The target is a YCII-related domain-containing protein from Bacteroidota, and the binder is an antibody Fv.

Target sequence: MKLLFKTANPETLKSAIIRKIEDAELKTWSILESGEVKYLKHTQQWGDKGVILLTTDTEKGALVVKVLKFPSVTEELKDFEGYYYGRFCEIIFVNFPGRFTSIERIGV

Starting design: VH: QVQLVQSGAEVKKPGASVKVSCKASGYTFRDHFMNWVRQAPGQGLEWMGWIIPRNGVPNYAQKVQGRVTMTADTSTSTAYMDLRSLRSDDTAVYYCARFYSDSTGTYDSVWGQGTTVTVSS VL: DIVMTQTPLSLSVTPGQPASISCKSSQSSLYQGFTPIIYWYLQKPGQPPQLLIYKNSNRASGVPDRFSGSGSGTDFTLKISRVEAEDVGIYYCMQKVERDYTFGQGTKVEIK

Modelled complex:
């Protein structure tokens, strides 16, 4: 499953979210860096299971949001990803409400 | 041009507190984290924590959690580290430092000259 | 807690010969599959530390090309292809994990 946030400026929105977390403005989130990529990590129960990857789709004009599971976690992605997506949506609705027009769920 | 200038050496007794200052110049102080690192005599570097000058939010190393307060005054471009309930093993040189950060476009690391704090009875 | 383990702790090198310093991160026990981000510092006698390598393999501005950083998994290496007298000091690896920084113990490099 992934979410698409329709926005005229997907790269700018991605950068703004990451900066807000790096500046410690969102206390339940942190950045986990690996291989030149900055992942979003919840600092509580969901952060032990995986991360959120933000990418952009310029053709669709979208910020693309995916939950990724840590390889060592035995719990299935389908059993926790909904809660993780819900926590991410809280960031966007509270902190960036005017920065997107619609949200589309892709896949199961 | 970019520099961090720290307050002078301190001699303290066990149980006292010390407050070290770090004045920044040559860059936009509020845009960069300020780190504190100490080095006991003959020992390695130990990271103590950082402060975000823009919003005043600190983050402390576990070893000093509960004994340290880090603050920043953006009007004077000065960071402070206050260490309480001093023990003899707090004897060290204390550095302030701006680490490398690609998120702010900073490509170098800048350190203060160090402040010697001696804790003895 | 992340532990950064450096080896050797002390190194005597003949001028012009290579040197190699190893740094191992315990991060893999916390975030399996994610590569640590490593920095290397040199502290010359009587001076504050200075940055040599950032993000595993990038030389900081003004750092000679005889210094190189590499690594994979949790094992990282600083190499000096030809040690010079000005390279004397204590070398530290440092890792950032989320919000925290952790230094290795340091490796003292001397000329012999």
């Amino acid at each position: 499953m992934k979410l698409l946030f329709k926005t005229a400026n997907p790269e700018t929105l991605k950068s703004a979210i990451i900066r807000k977390i790096e500046d410690a403005e969102l206390k339940t989130w942190s950045i986990l860096e690996s291989g030149e990529v900055k992942y979003l990590k919840h600092t509580q129960q969901w952060g032990d299971k995986g991360v959120i990857l933000l990418t952009t789709d310029t053709e669709k004009g979208a910020l693309v949001v995916k939950v990724l599971k840590f390889p060592s976690v035995t719990e299935e992605l389908k059993d926790f990803e909904g809660y993780y997506y819900g926590r991410f949506c809280e960031i966007i609705f509270v902190n960036f409400p005017g920065r997107f027009t619609s949200i589309e769920r892709i896949g199961v | 041009q970019v520099q961090l200038v720290q307050s002078g050496a301190e001699v303290k007794k066990p149980g006292a507190s010390v407050k070290v200052s770090c004045k920044a110049s040559g860059y936009t102080f509020r845009d960069h984290f300020m780190n504190w690192v100490r080095q006991a005599p003959g020992q390695g570097l130990e990271w103590m924590g950082w402060i975000i000058p823009r919003n005043g939010v600190p983050n402390y190393a576990q070893k000093v959690q509960g004994r340290v307060t880090m603050t920043a005054d953006t009007s004077t471009s000065t960071a402070y580290m206050d260490l309480r309930s001093l023990r003899s093993d707090d004897t060290a040189v204390y550095y302030c430092a701006r680490f490398y950060s690609d998120s702010t476009g900073t490509y170098d690391s800048v350190w203060g000259q160090g402040t010697t704090v001696t804790v003895s009875s | 807690d992340i532990v950064m383990t450096q080896t050797p702790l002390s190194l005597s090198v003949t001028p012009g010969q290579p040197a190699s310093i190893s740094c191992k991160s315990s991060q893999s026990s916390l975030y399996q599959g994610f590569t640590p981000i490593i920095y290397w510092y040199l502290q010359k006698p009587g001076q504050p530390p200075q940055l040599l390598i950032y993000k595993n393999s990038n030389r900081a501005s003004g750092v000679p090309d005889r210094f190189s950083g590499s690594g994979s998994g949790t094992d990282f290496t600083l190499k000096i292809s030809r040690v010079e007298a000005e390279d004397v000091g204590i070398y530290y690896c440092m890792q950032k994990v989320e919000r925290d920084y952790t230094f290795g113990q340091g490796t003292k490099v001397e000329i012999k």

The site runs from a helical stretch bearing the target's acidic E22 and D23, through a loop, to strands carrying W29 to S34 and K38 to K41, with F70 on a nearby loop. Residues are numbered sequentially along each chain, not by an antibody scheme.

All structures and binding effects here are computed; nothing is measured. Each variant makes one edit to the parent sequence, meaning the best design so far, and is compared with it.

## Variant 1: heavy-chain F33H

Does the heavy-chain F33H variant hold on to the target more tightly?

Prediction: Seemingly not; its grip stays similar. In CDR-H1, phenylalanine only grazes target E22 and D23, whereas histidine hydrogen-bonds to the E22 backbone. Meanwhile, heavy-chain D102 loses both its salt bridge with target K38 and an unfavorable approach to target E33. These changes may cancel out, and the edit is not kept.

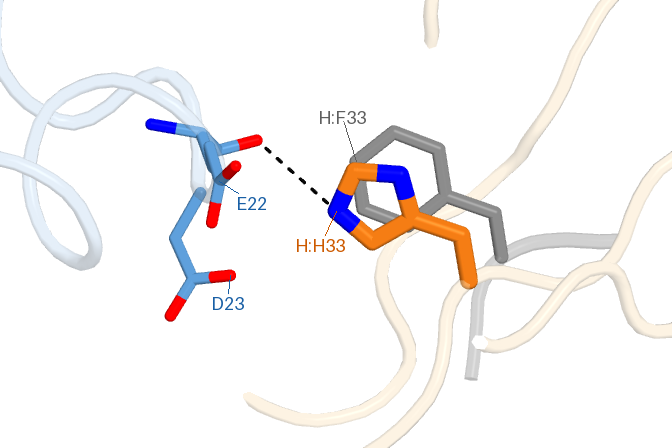
Heavy-chain F33H beside target E22 and D23, with the old side chain gray, the new one orange and target residues blue. Throughout, dashed lines are the polar contacts of just the one model drawn; a bond that most other predictions lack is treated as absent in the text.

## Variant 2: light-chain I37D

Would light-chain I37D be a step backward for this binder?

Prediction: Yes, binding worsens sharply. This CDR-L1 isoleucine rests against target E33. Aspartate would put one negative charge beside another, a plausible cause, though the variant yields no reliable structure. Isoleucine stays.

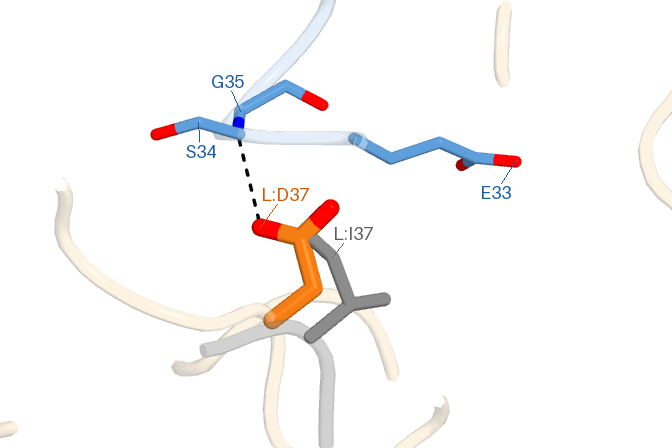
Light-chain I37D with target E33, S34 and G35.

## Variant 3: light-chain T35E

Does light-chain T35E enhance binding to the target?

Prediction: No, binding is essentially unaltered. Threonine and glutamate both hydrogen-bond to target S34 through the CDR-L1 backbone, which probably explains why the swap matters little. The parent sequence is unchanged.

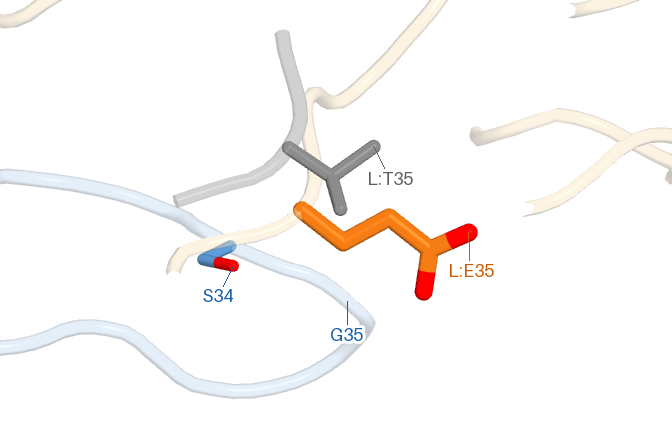
Light-chain T35E near target S34 and G35.

## Variant 4: heavy-chain N55H

Does the heavy-chain N55H variant bind less or more avidly than the parent sequence?

Prediction: Less avidly. The CDR-H2 asparagine hydrogen-bonds to the backbone of target D23. A bulkier histidine ring may be unable to match that geometry, although its placement is uncertain. The edit is dropped.

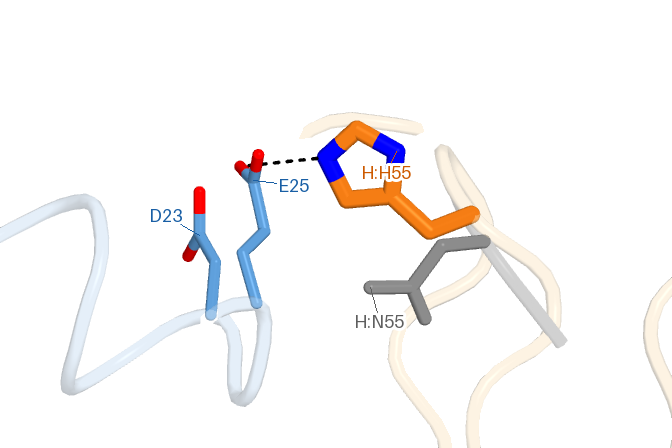
Heavy-chain N55H with target D23 and E25.

## Variant 5: light-chain F34W

What happens to affinity when light-chain F34W is introduced?

Prediction: Affinity falls. This CDR-L1 phenylalanine nestles among target L32, S34, Y39, V51 and F70, a largely hydrophobic patch. Tryptophan may be too large for the space, but there is no dependable model of its contacts. Phenylalanine remains.

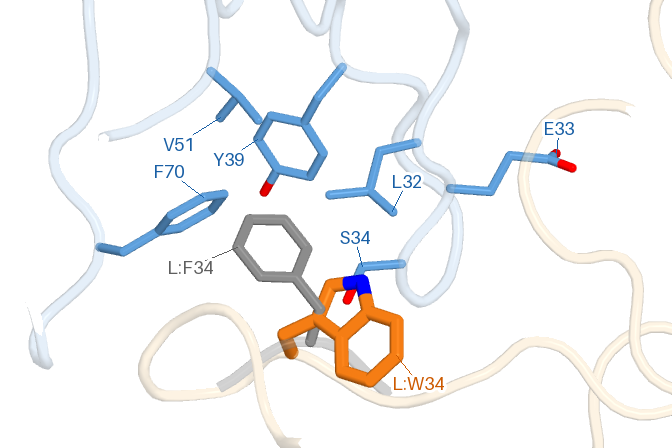
Light-chain F34W among target L32, E33, S34, Y39, V51 and F70.

## Variant 6: heavy-chain R54W

Does the heavy-chain R54W variant grip the target more tightly?

Prediction: Seemingly not; its grip loosens greatly. Arginine in CDR-H2 forms a salt bridge with target D23. The variant's binding arrangement is unresolved, but neutral tryptophan cannot supply that charge pairing, which likely contributes to the loss. Arginine is retained.

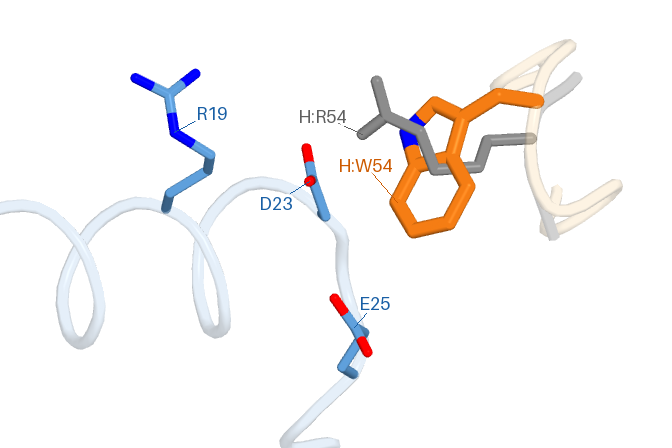
Heavy-chain R54W near target R19, D23 and E25.

## Variant 7: light-chain V97L

Would light-chain V97L set this binder back?

Prediction: No, it is a step forward. Valine in CDR-L3 makes no consistent target contact, while the longer leucine just reaches target L32. So faint a touch does not fully explain the gain. The edit joins the parent sequence.

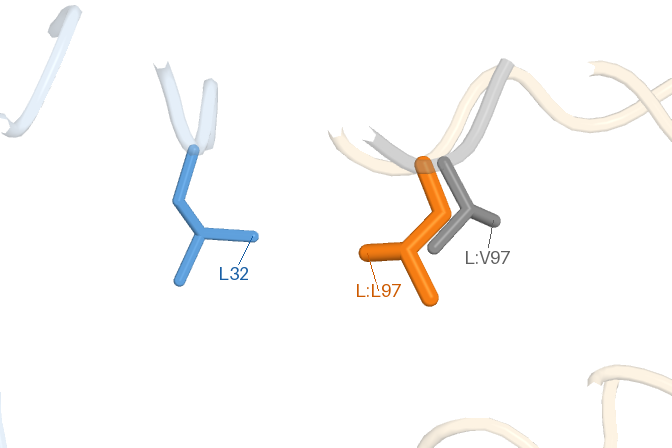
Light-chain V97L beside target L32.

## Variant 8: light-chain R99M

Does light-chain R99M enhance binding?

Prediction: No, it reduces binding severely. The CDR-L3 arginine hydrogen-bonds to the backbone of target W29. Methionine's side chain has no equivalent donor, which may account for the drop, though this complex cannot be modelled with confidence. The edit is discarded.

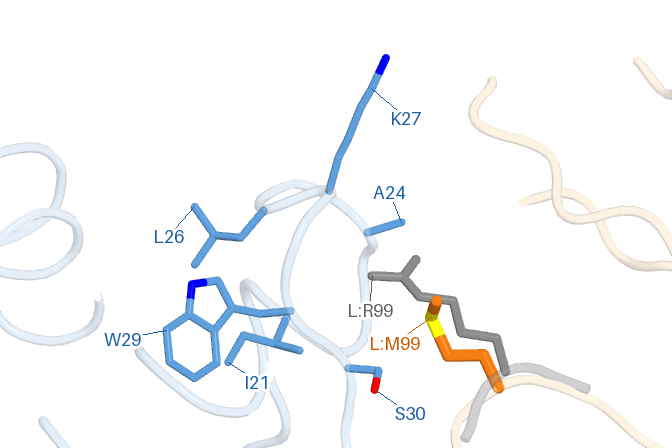
Light-chain R99M, overlaid on the parent sequence's pose, with target I21, A24, L26, K27, W29 and S30.

## Variant 9: heavy-chain D102S

Is the target bound less or more avidly with heavy-chain D102S?

Prediction: More avidly. The CDR-H3 aspartate forms a salt bridge with target K38 but also sits near the like charge of target E33. Serine merely brushes K38. New contacts appear elsewhere: heavy-chain S103 hydrogen-bonds to target E22 and K38, and light-chain K55 gains a salt bridge with target E36. Together with the relief of repulsion, these seem to outweigh the lost bridge. The edit is carried forward.

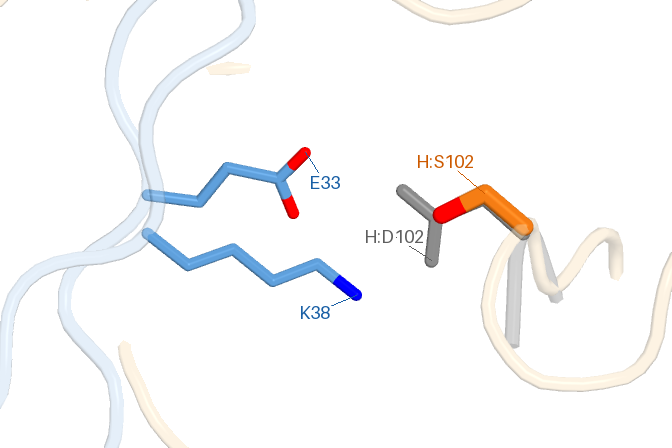
Heavy-chain D102S with target E33 and K38.

## Variant 10: heavy-chain F33H

What happens to affinity when heavy-chain F33H is introduced into the current parent sequence?

Prediction: Affinity rises. Phenylalanine still only skims target E22 and D23, but histidine now hydrogen-bonds to D23, where earlier it chose the E22 backbone. The charged partner may make the difference. With light-chain V97L and heavy-chain D102S both in place, a previously neutral edit now helps, and it is kept.

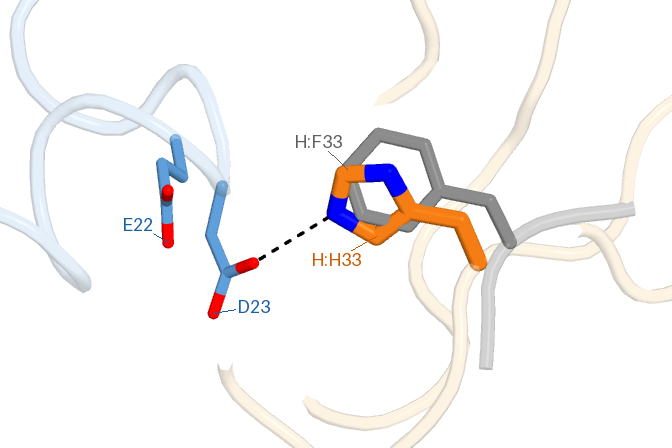
Heavy-chain F33H next to target E22 and D23.

## Variant 11: heavy-chain I52W

Would heavy-chain I52W be a step backward?

Prediction: Yes, binding becomes much worse. Both isoleucine and tryptophan at this CDR-H2 position lie against target D23, but heavy-chain H33 loses its hydrogen bond to that residue. The large ring probably disturbs the close fit around D23. Isoleucine stays.

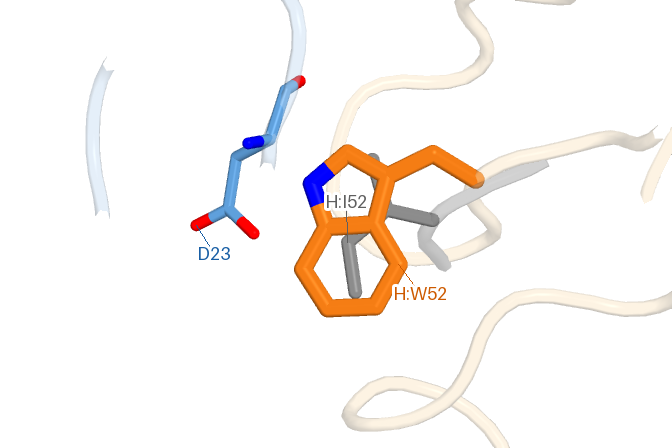
Heavy-chain I52W beside target D23.

## Variant 12: light-chain F34D

Does the light-chain F34D variant show enhanced binding?

Prediction: No, binding is greatly reduced. Aspartate replaces the ring that fits against target L32, Y39, V51 and F70, and no trustworthy structure emerges. A small, charged group likely leaves that patch unfilled and is costly to bury. Since tryptophan also fares worse, both size and hydrophobicity appear to matter. The edit is dropped.

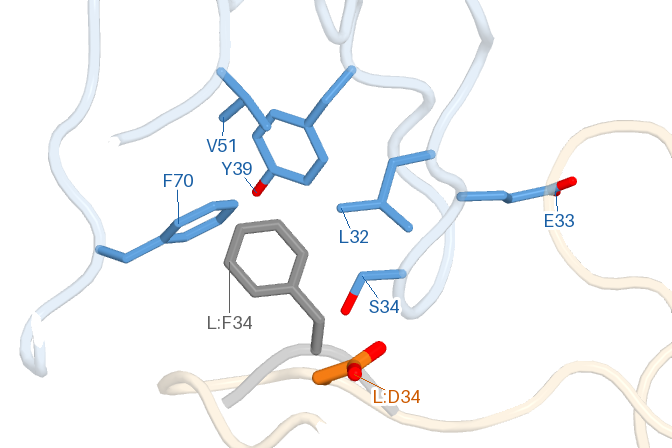
Light-chain F34D among target L32, E33, S34, Y39, V51 and F70.

## Variant 13: heavy-chain S103R

Compared with the parent sequence, does heavy-chain S103R bind less or more avidly?

Prediction: Less avidly. The CDR-H3 serine hydrogen-bonds to target E22 and K38. Arginine instead leans on E22 and forms a salt bridge with target D23, but it approaches the positive target R19, and heavy-chain H33 loses its bond to D23. The new bridge apparently cannot repay those costs, and serine remains.

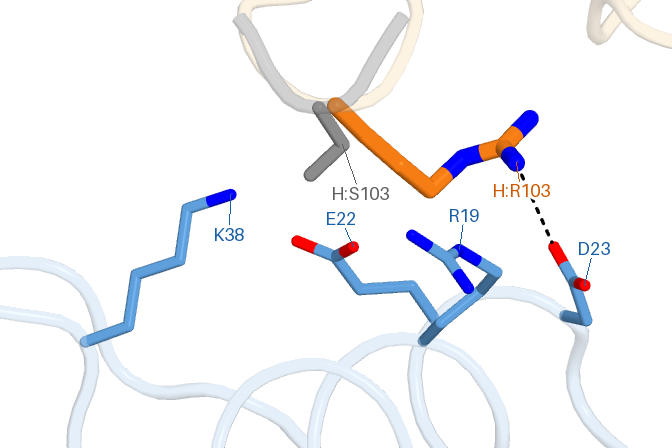
Heavy-chain S103R with target R19, E22, D23 and K38.

## Variant 14: heavy-chain H33K

What does heavy-chain H33K do to affinity?

Prediction: Affinity falls steeply. Lysine trades histidine's hydrogen bond to target D23 for one to the target E22 backbone, and heavy-chain S103 loses its bonds to target E22 and K38. Even beside acidic residues, geometry seems to count for more than added positive charge. Histidine is retained.

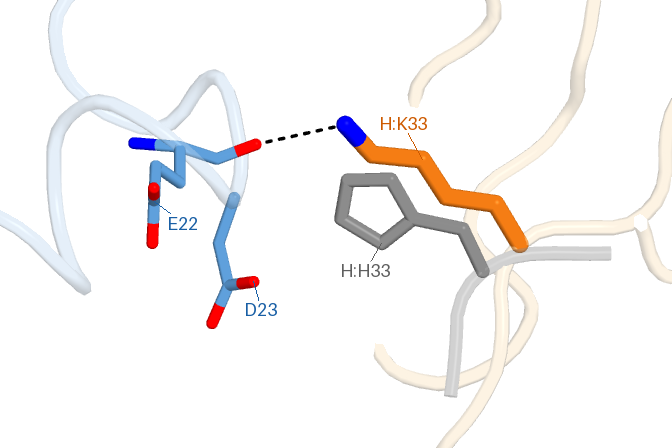
Heavy-chain H33K near target E22 and D23.

## Variant 15: light-chain Q32R

Does the light-chain Q32R variant hold the target more tightly?

Prediction: Seemingly not; its grip is about the same. Glutamine and arginine at this CDR-L1 position each make only glancing contact with target P71, so neither probably contributes much. The parent sequence stands.

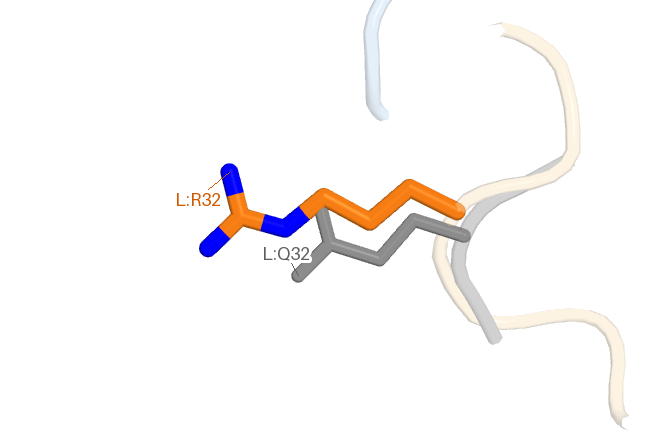
Light-chain Q32R, with no target residue close enough to be drawn.

## The resulting design

The best design combines light-chain V97L with heavy-chain D102S and F33H. It is predicted to bind far better than the starting design, and its interface is modelled with confidence.

Final sequence: VH: QVQLVQSGAEVKKPGASVKVSCKASGYTFRDHHMNWVRQAPGQGLEWMGWIIPRNGVPNYAQKVQGRVTMTADTSTSTAYMDLRSLRSDDTAVYYCARFYSSSTGTYDSVWGQGTTVTVSS VL: DIVMTQTPLSLSVTPGQPASISCKSSQSSLYQGFTPIIYWYLQKPGQPPQLLIYKNSNRASGVPDRFSGSGSGTDFTLKISRVEAEDVGIYYCMQKLERDYTFGQGTKVEIK

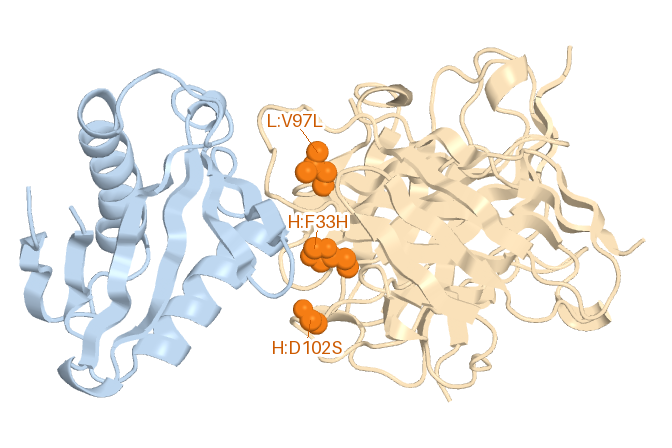
The whole final complex, with the target pale blue, the binder pale orange and side chains that differ from the start as orange spheres.

## What this target wants

Around target D23, the predictions favor a closely fitted heavy-chain cluster: H33 and N55 for hydrogen bonds, R54 for a salt bridge and the moderately sized I52 for packing. In CDR-H3 they favor small, neutral serines at 102 and 103, the latter linking target E22 and K38.

On the light chain, they favor phenylalanine at 34 for the hydrophobic patch, isoleucine at 37, leucine over valine at 97, and arginine at 99 to bond with the target backbone. Light-chain Y31 adds packing, and light-chain K55 and E98 add salt bridges, though no variant tests them.

The predictions argue against acidic side chains near target E33, extra bulk around target D23, and either a charge or a larger ring in the hydrophobic patch. They also discourage adding positive charge where it displaces existing hydrogen bonds.